# Reading a nanobody interface, one mutant at a time

The target is pyrroline-5-carboxylate reductase from Flavobacteriaceae, possibly a single domain of it. This enzyme catalyses the last step of proline synthesis.

Target sequence: MKVLVIGAGNMGLTYAEGMSKSKLLKKKNIMVLDKSEEKLQALHKIAHFDAFDALEDCVPKADIIFVAVKPYHAEDVFKSIQALVKPQQIIISIMQV

The site combines a helix face (Met11, Thr14, Tyr15, Gly18, Met19), strand residues (Lys2, Val3, Ile64, Phe66, Ile90, Ile92) and loops (Met1, Ser22 to Lys26, Asp63, Gln88). Much of it is hydrophobic, with a few polar groups at the edges.

The binder is a nanobody, which reaches its target mainly through three loops, CDR1, CDR2 and CDR3. Numbering runs sequentially along each chain.

Starting binder: QVQLQESGGGLVQAGGSLRLSCAASGTVSSIILMGWYRQAPGKERELVAGIWRPGSPNYADSVKSRFTISRDNAKNTVYLQMNSLKPEDTAVYYCAALVISPSVPEYWGQGTQVTVSS

Folding the sequences together gives this model.
Amino acid sequence: MKVLVIGAGNMGLTYAEGMSKSKLLKKKNIMVLDKSEEKLQALHKIAHFDAFDALEDCVPKADIIFVAVKPYHAEDVFKSIQALVKPQQIIISIMQV
Amino acid sequence: QVQLQESGGGLVQAGGSLRLSCAASGTVSSIILMGWYRQAPGKERELVAGIWRPGSPNYADSVKSRFTISRDNAKNTVYLQMNSLKPEDTAVYYCAALVISPSVPEYWGQGTQVTVSS
């Protein structure tokens, strides 16, 4: 079971770290996507994350997708992934305030 | 705090069927995944089946088509229907729950024994 977290802000990274320790999910590495070059550089240094900057490279690989972006970005993210998602994939929104 | 109680284990002949139940209690509204793991003697605990909120079931390849996970939302209970049982399915079956929160805590039941005789 592969997990993708979209958004590497504080909330996104906190959930990604928690999930990386889960015995239930069985996956060693959590996929994390962010478009910020600064955040991508930090993510590449973390061994238990697989960092991505393009939705098409990670969305099709996931079984479950957490959308961990601020509310004003969420609509654009959902529109962007609409063509990439498969019927069996699970999408969970984590509201950042 | 989530508590999980398994039931429905027992002894069955190969080719037979069993239905496991897992009732969740406590702060159940925060559960995002319930599922079944099993541990055979001398082996590590392995995923059998899971069901996400609001998602579809997910299965290990070894039990695909033979086992069915289902959920009764009114009772906060998940079921594992196990058909065409094999001696290799002999294990302690554990119910588990994953909670949506920053630490992503996991809760486990005490387990129920399933023994499949040849």
């Amino acid at each position: 079971m592969k997990v993708l977290v979209i958004g590497a802000g504080n909330m996104g990274l906190t959930y990604a770290e928690g999930m990386s320790k889960s015995k239930l999910l069985k996956k060693k590495n959590i996929m994390v996507l962010d478009k910020s070059e600064e955040k991508l550089q930090a993510l590449h240094k973390i061994a238990h994350f697989d960092a991505f900057d393009a939705l098409e490279d990670c969305v099709p690989k996931a079984d479950i997708i957490f959308v961990a972006v601020k509310p004003y970005h969420a609509e654009d993210v959902f529109k962007s992934i609409q063509a990439l998602v498969k019927p069996q994939q699970i999408i969970i929104s984590i509201m950042q305030v | 705090q989530v508590q999980l109680q398994e039931s429905g284990g027992g002894l069955v002949q190969a080719g037979g069927s069993l239905r496991l139940s897992c009732a969740a209690s406590g702060t159940v509204s925060s559960i995002i995944l319930m599922g079944w793991y099993r541990q055979a003697p001398g082996k590590e605990r392995e995923l059998v089946a899971g069901i996400w909120r609001p998602g579809s079931p997910n299965y290990a390849d070894s039990v695909k088509s033979r086992f069915t996970i289902s959920r009764d939302n009114a009772k906060n209970t998940v079921y594992l229907q196990m058909n065409s049982l094999k001696p290799e399915d002999t294990a302690v079956y554990y119910c588990a729950a994953l909670v949506i929160s920053p630490s992503v805590p996991e809760y486990w039941g005490q387990g129920t024994q399933v023994t499949v005789s040849s």

Every structure here is a computed model, and every verdict on binding is inferred from such models, not measured. Each mutant is compared with the baseline, the best design so far.

## Ser101Gly

Please excuse the basic question, but what does Ser101Gly, in CDR3, do to affinity for the target?

Result: It is predicted to raise it, and Gly101 enters the baseline. The starting design has no dependable placement on the target, so Ser101 has no contacts to compare. In the new model, the backbone of Gly101 hydrogen-bonds to target Tyr15. Glycine has no side chain, which may let the loop settle more easily here.

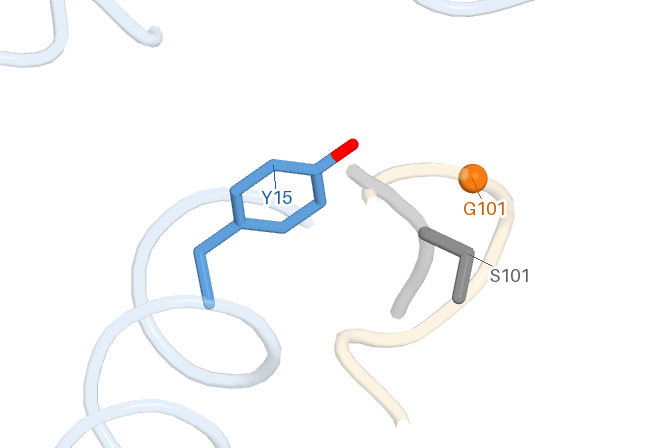
Close-up of Ser101Gly with target Tyr15: old side chain gray, new one orange, target blue. Only one of the repeated predictions is pictured each time, with dashes for its possible hydrogen bonds; some don't hold up in repeat predictions, and the text doesn't count them.

## Ser30Gly, Leu33Ser and Asn58Asp

Could I trouble you to assess whether Ser30Gly and Leu33Ser in CDR1, with Asn58Asp in CDR2, turn this into a better or a worse binder?

Result: A much worse binder, by prediction; the baseline stays. Before the edits, Leu33 packs against target Leu24 and Leu25, Asn58 rests on Met1, and Ser30 has no steady contact. Afterwards the model finds no reliable placement. Serine is smaller and more polar than leucine, a likely handicap beside two leucines, but the edits are not separated.

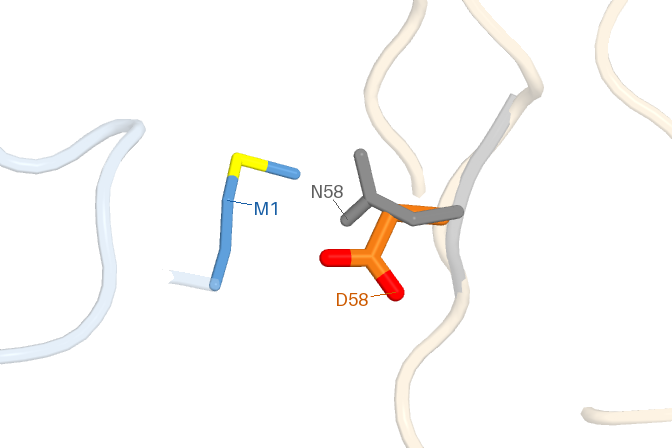
Close-up of Asn58Asp near target Met1, with the variant laid onto the earlier design's pose.

## Pro54Thr

Is the Pro54Thr mutant, changed in CDR2, going to bind the target worse?

Result: Yes, much worse, the prediction says, so Pro54 stays. In the baseline it packs against target Ile90. With threonine, the binder's position becomes uncertain. Losing one proline contact does not obviously explain so large a fall.

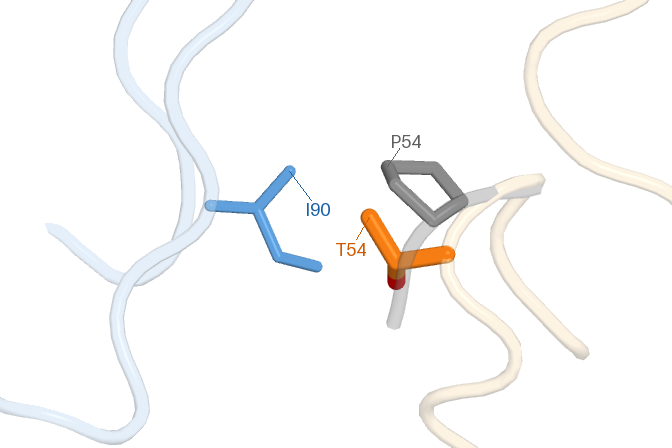
Close-up of Pro54Thr near target Ile90, with the variant laid onto the earlier design's pose.

## Trp52Met

Is the Trp52Met mutant, also changed in CDR2, predicted to be the better binder here?

Result: No, it is predicted worse, and the baseline keeps Trp52. That tryptophan covers target Met1, Leu25, Ile64 and Ile90. With methionine, no trustworthy pose emerges. Methionine is hydrophobic too, but it lacks the broad aromatic surface that may matter in this setting.

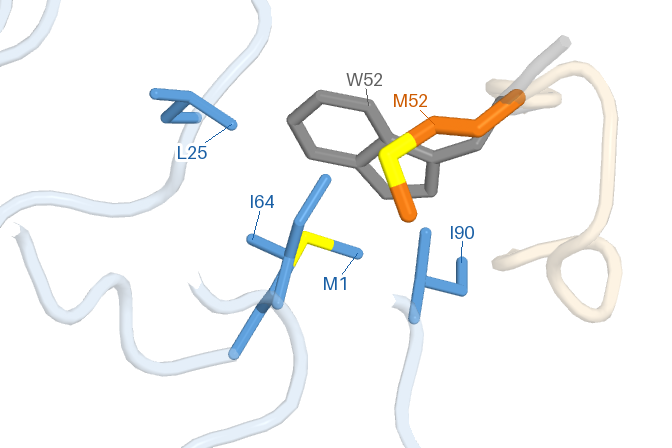
Close-up of Trp52Met with target Met1, Leu25, Ile64 and Ile90, the variant laid onto the earlier design's pose.

## Leu33Ile, Arg53Ile and Pro54Thr

What do Leu33Ile in CDR1 and Arg53Ile with Pro54Thr in CDR2 do, together, to affinity for the target?

Result: They are predicted to raise it, and all three edits join the baseline. Ile33 keeps the contacts with target Leu24 and Leu25. Arg53 had no steady partner, whereas Ile53 packs on Ile90. Thr54 touches Met1, Ile64 and Ile90, where Pro54 met only Ile90. Elsewhere, Leu98 gains Met19 and Ile100 gains Phe66 and Ile92, while Trp52 gives up Ile90 and Asn58 gives up Met1. Trading a charged side chain for a hydrophobic one plausibly suits Ile90, but no single edit can claim the gain.

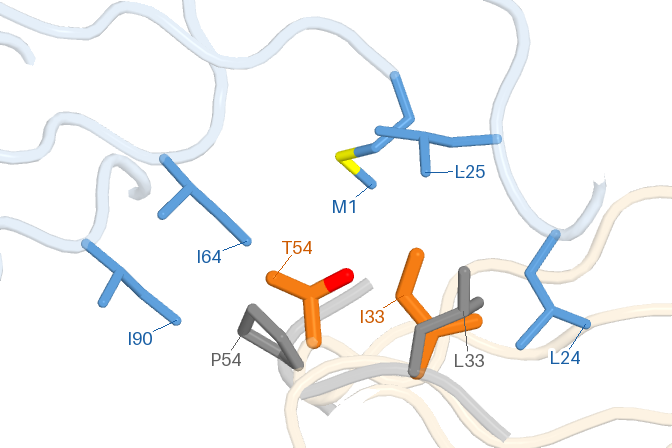
Close-up of Leu33Ile and Pro54Thr with target Met1, Leu24, Leu25, Ile64 and Ile90, the old binder laid onto the new pose.

## Ile32Glu

Could you judge whether Ile32Glu, in CDR1, makes a better or a worse binder?

Result: A much worse one, according to the prediction; Ile32 remains. In the baseline it packs against target Met19. Glutamate leaves the model without a settled pose. A negative charge is probably costly beside such a hydrophobic neighbour.

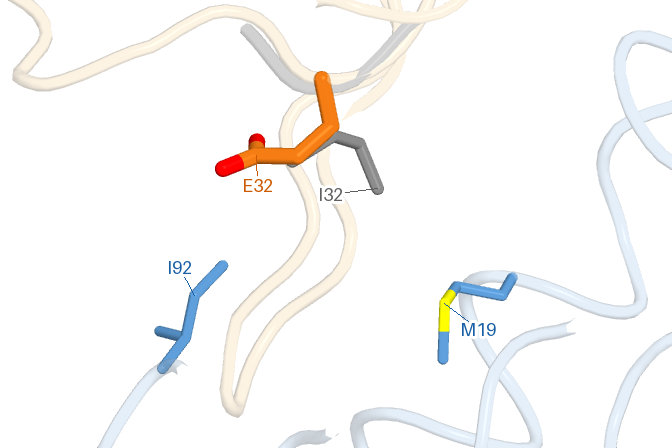
Close-up of Ile32Glu with target Met19 and Ile92, the variant laid onto the earlier design's pose.

## Leu98Pro and Pro102Ile

Is the mutant carrying Leu98Pro and Pro102Ile, both in CDR3, going to bind the target worse?

Result: Yes, much worse, as predicted; the baseline is unchanged. Leu98 packs on target Met19 and Ser22, while Pro102 only grazes Met11, Thr14 and Tyr15. Neither replacement has a dependable set of contacts. Proline's rigidity may disturb the loop at position 98, though the pair leaves the cause open.

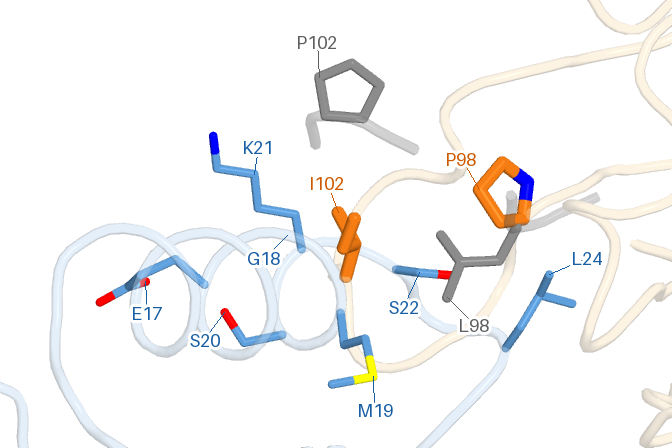
Close-up of Leu98Pro and Pro102Ile with target Glu17 to Ser22 and Leu24, the variant laid onto the earlier design's pose.

## Ile32Val, Ser56Gly and Ile100Phe

Is the mutant with Ile32Val in CDR1, Ser56Gly in CDR2 and Ile100Phe in CDR3 predicted to be the better binder?

Result: No, it is predicted far worse, and nothing carries forward. Ile32 packs on target Met19, Ser56 lightly meets Met1, and Ile100 sits against Tyr15, Phe66 and Ile92. The new model has no reliable pose. Phenylalanine's extra bulk might crowd the Ile100 site, but the combination cannot show which edit does the harm.

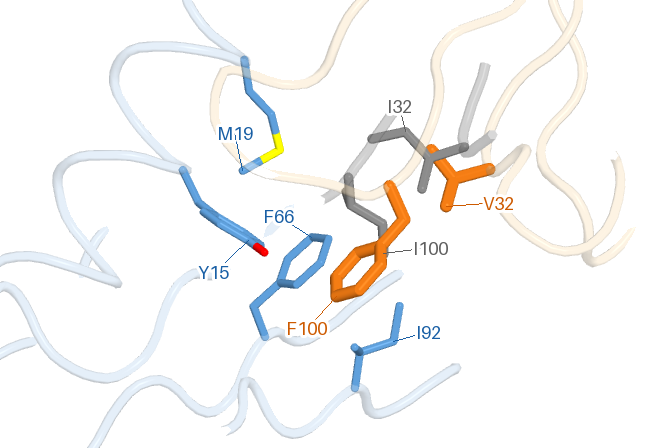
Close-up of Ile32Val and Ile100Phe with target Tyr15, Met19, Phe66 and Ile92.

## Thr54Ala and Ile100Arg

What do Thr54Ala in CDR2 and Ile100Arg in CDR3 do to affinity for the target?

Result: They are predicted to reduce it greatly, so the baseline holds. Thr54 contacts target Met1, Ile64 and Ile90, and Ile100 contacts Tyr15, Phe66 and Ile92. Both sets become uncertain. Arginine brings charge to a largely hydrophobic patch, a plausible problem, although the smaller alanine may contribute as well.

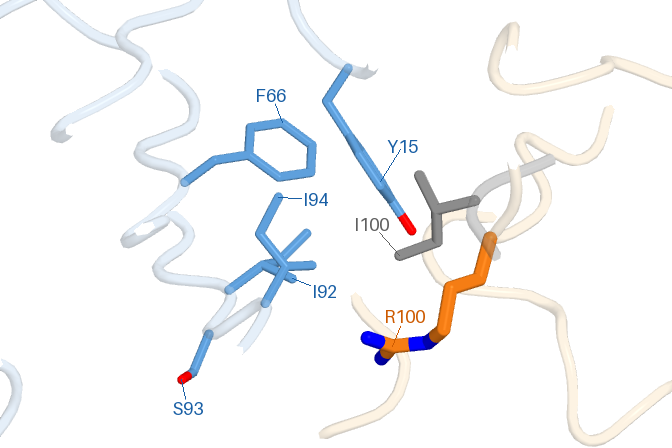
Close-up of Ile100Arg with target Tyr15, Phe66, Ile92, Ser93 and Ile94.

## Gly35Ala

Might I ask whether Gly35Ala, in CDR1, gives a better or a worse binder?

Result: A much worse binder is predicted, and Gly35 stays. It makes only slight contact with target Leu24, and the alanine version has no settled placement. The added methyl group is small, and the contacts do not explain the size of the drop.

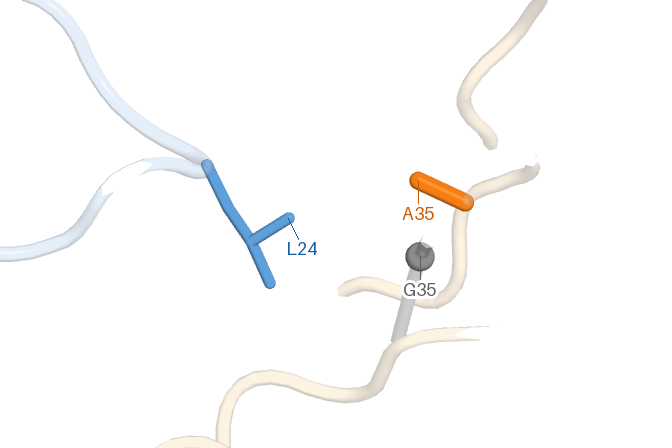
Close-up of Gly35Ala with target Leu24.

## Ile53Val, Pro102Gln and Val104Thr

Is the mutant with Ile53Val in CDR2, plus Pro102Gln and Val104Thr in CDR3, going to bind the target worse?

Result: Yes, the prediction is much worse; the baseline stands. Ile53 packs on target Ile90, Val104 packs on Tyr15 and Gly18, and Pro102 has light contact with Met11, Thr14 and Tyr15. None of these survives in a trustworthy pose. Threonine is close to valine in size but more polar, which may suit the Val104 site less well. The edits remain untested individually.

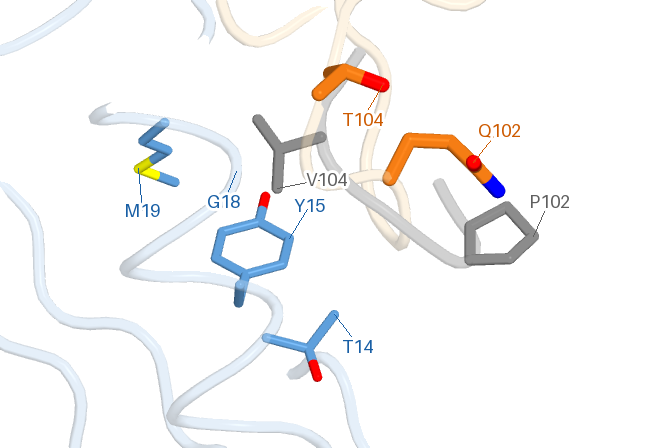
Close-up of Pro102Gln and Val104Thr with target Thr14, Tyr15, Gly18 and Met19.

## Ile32Val, Leu98Thr and Pro102Asp

Is the mutant with Ile32Val in CDR1, and Leu98Thr with Pro102Asp in CDR3, predicted to be the better binder here?

Result: No, predicted far worse, with no change to the baseline. Ile32 and Leu98 both pack on target Met19, and Leu98 also reaches Ser22. Pro102 brushes Met11, Thr14 and Tyr15. The edited binder has no dependable pose. Smaller or more polar side chains may weaken this hydrophobic contact, but the blame cannot be divided.

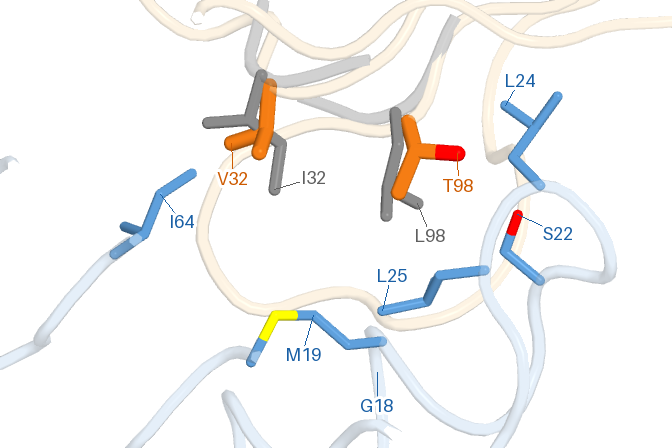
Close-up of Ile32Val and Leu98Thr with target Gly18, Met19, Ser22, Leu24, Leu25 and Ile64, the variant laid onto the earlier design's pose.

## Ile32Val

And what does Ile32Val do to affinity when it is the only edit?

Result: It is predicted to reduce it greatly; Ile32 stays. The isoleucine packs on target Met19, and with valine that contact is no longer dependable. Valine is slightly smaller, so it may fill the space less well, yet this hardly accounts for so severe a result. The edit alone is enough to spoil the prediction, which leaves its partners in the earlier combinations unjudged.

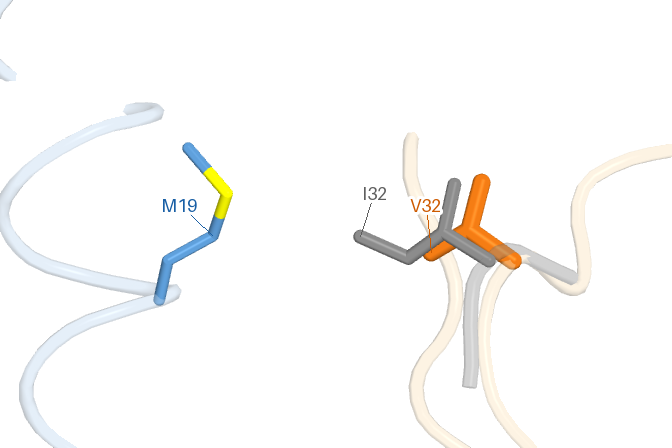
Close-up of Ile32Val with target Met19.

## Leu98Met, Gly101Ser and Pro102Leu

Would Leu98Met, Gly101Ser and Pro102Leu, all in CDR3, turn this into a better or a worse binder?

Result: A much worse binder, on the model's evidence; the baseline stays. Leu98 packs on target Met19 and Ser22, the Gly101 backbone hydrogen-bonds to Tyr15, and Pro102 touches the helix lightly. The new model supports none of these confidently. Restoring serine at 101 may again burden the loop with a side chain, but the other two edits could be responsible.

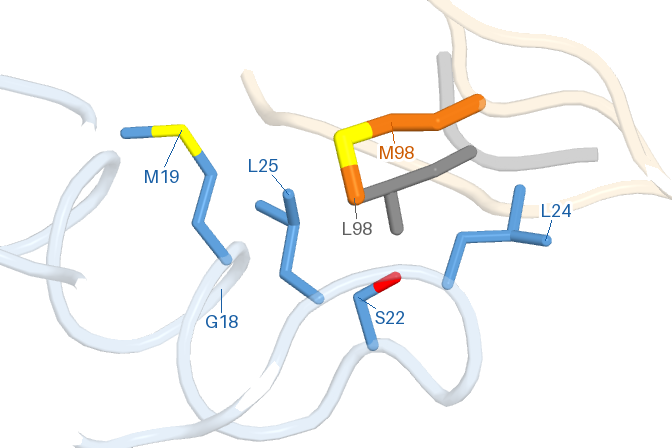
Close-up of Leu98Met with target Gly18, Met19, Ser22, Leu24 and Leu25.

## Ser56Thr and Ile100Val

Is the mutant with Ser56Thr in CDR2 and Ile100Val in CDR3 going to bind the target worse?

Result: No, better, by prediction, and both edits enter the baseline. Ser56 had only light contact with target Met1; Thr56 packs against it. Val100 keeps Tyr15 and Phe66 but gives up Ile92. Nearby, Trp52 gains Asn29 and Thr54 loses Ile90. Threonine's extra methyl group may help at Met1, though the two edits are not tested apart.

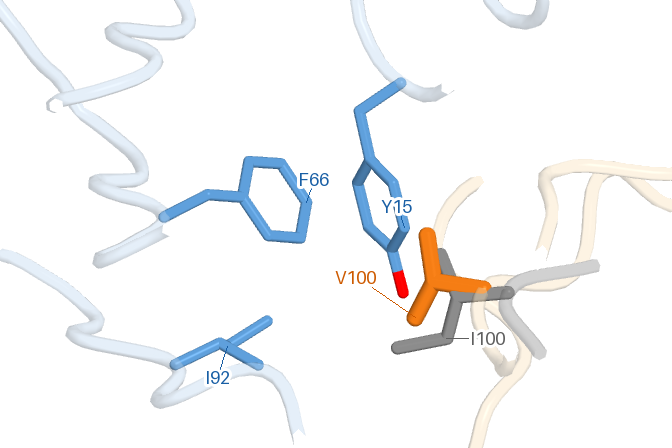
Close-up of Ile100Val with target Tyr15, Phe66 and Ile92.

## Ile33Val, Trp52Phe and Ser103Thr

Is the mutant with Ile33Val in CDR1, Trp52Phe in CDR2 and Ser103Thr in CDR3 predicted to be the better binder?

Result: No, predicted worse, so the baseline remains. Yet many contacts persist. Val33 still packs on target Leu24 and Leu25. Phe52 keeps Met1, Val3, Leu25 and Ile64, loses Asn29, and adds Lys2 and Asp63. Thr103 packs on Thr14, and Thr56 gains a hydrogen bond to Asp63. Against that, Leu98 loses Met19 and Ile32 trades Phe66 for Ile64. The contact changes do not clearly explain the decline.

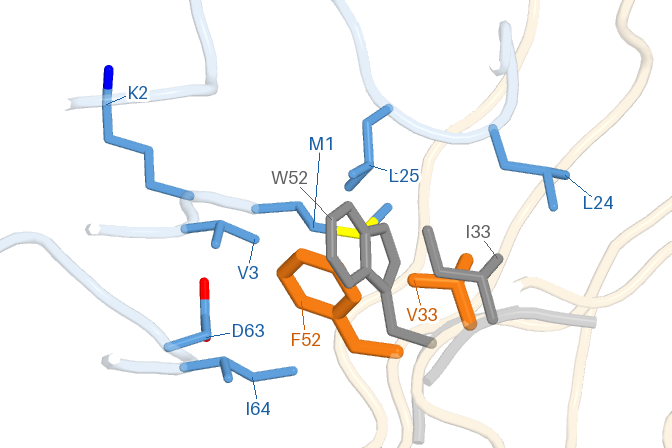
Close-up of Ile33Val and Trp52Phe with target Met1, Lys2, Val3, Leu24, Leu25, Asp63 and Ile64.

## Gly35Val and Glu106Tyr

What do Gly35Val in CDR1 and Glu106Tyr in CDR3 do to affinity for the target?

Result: They are predicted to reduce it greatly, and neither is kept. Val35 packs on target Leu24, which Gly35 only grazed. Tyr106 retains the hydrogen bond to Ser22 and adds packing on Gly18 and Ser22. But the whole pose shifts, and Ile33 loses Leu25 while Tyr37 loses its contacts with Lys23. The added bulk may force this shift, showing that local gains need not help overall.

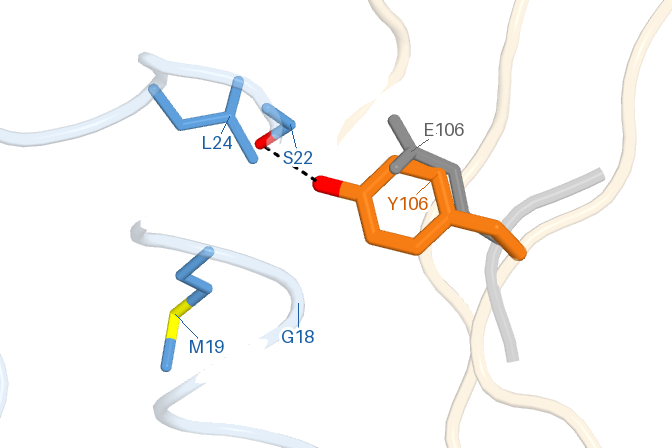
Close-up of Glu106Tyr with target Gly18, Met19, Ser22 and Leu24, the old binder laid onto the new pose.

## Trp52Met, Thr56Ile and Pro105Thr

Could you assess whether Trp52Met and Thr56Ile in CDR2, with Pro105Thr in CDR3, make a better or a worse binder?

Result: A better binder, as predicted, and all three edits are carried forward. Met52 keeps target Met1 and Ile64 and gains Asp63, while giving up Val3, Leu25 and Asn29. Ile56 packs on Met1 and Asp63, where Thr56 met only Met1. Position 105 has no steady contact before or after. Asn58 regains Met1 and Glu106 packs on Ser22, though Leu98 loses Met19. Ile56's larger hydrophobic side chain may help at Met1, but the gain belongs to the set.

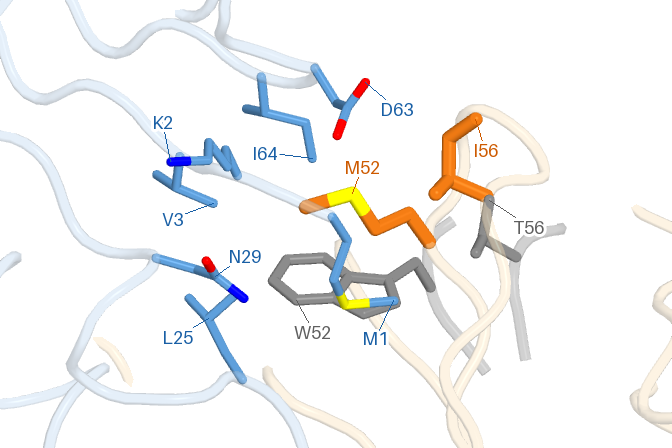
Close-up of Trp52Met and Thr56Ile with target Met1, Lys2, Val3, Leu25, Asn29, Asp63 and Ile64.

## The best design

The last baseline is the overall best, predicted far better than the start, with moderate confidence in its interface.

Final binder: QVQLQESGGGLVQAGGSLRLSCAASGTVSSIIIMGWYRQAPGKERELVAGIMITGIPNYADSVKSRFTISRDNAKNTVYLQMNSLKPEDTAVYYCAALVVGPSVTEYWGQGTQVTVSS

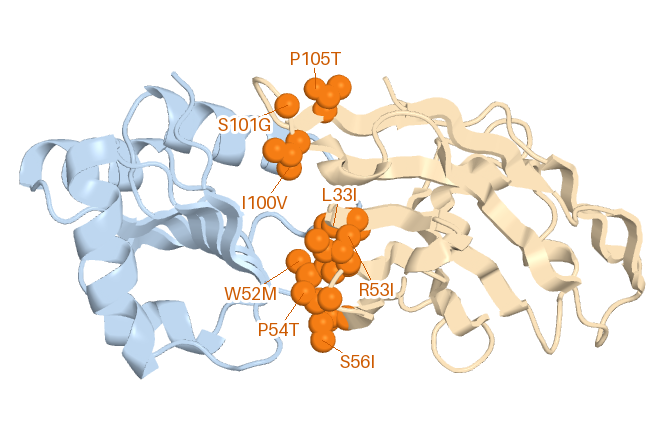
The whole final complex, target pale blue and binder pale orange, with side chains that differ from the start shown as orange spheres.

## What this target wants from a binder

The predictions favor a mostly hydrophobic surface with a few polar anchors. In CDR1, Ile32 is the clearest requirement: valine and glutamate each fail there alone. Position 33 favors a hydrophobic side chain against target Leu24 and Leu25, and Gly35 is best left alone, since even alanine is predicted to do serious harm.

In CDR2, Ile53 and Thr54 cover the Ile90 region, while Met52, Ile56 and Asn58 gather around Met1. Context matters: Pro54Thr and Trp52Met each fail alone but appear in successful combinations later.

In CDR3, a medium-sized hydrophobic residue at position 100 suits Tyr15 and Phe66; arginine and phenylalanine appear only in failed combinations. Gly101 offers a backbone hydrogen bond to Tyr15, Val104 packs on the helix, and Glu106 hydrogen-bonds to Ser22. Leu98 and Pro102 are safest kept, although their replacements were never tested alone. Framework residues Tyr37 and Leu47 support the Lys23 and Leu24 edge, with Tyr37 hydrogen-bonding to the target backbone.

What the predictions advise against is charge placed in the hydrophobic patch, added bulk at Gly35, and judging an edit by its own new contacts while ignoring the pose as a whole.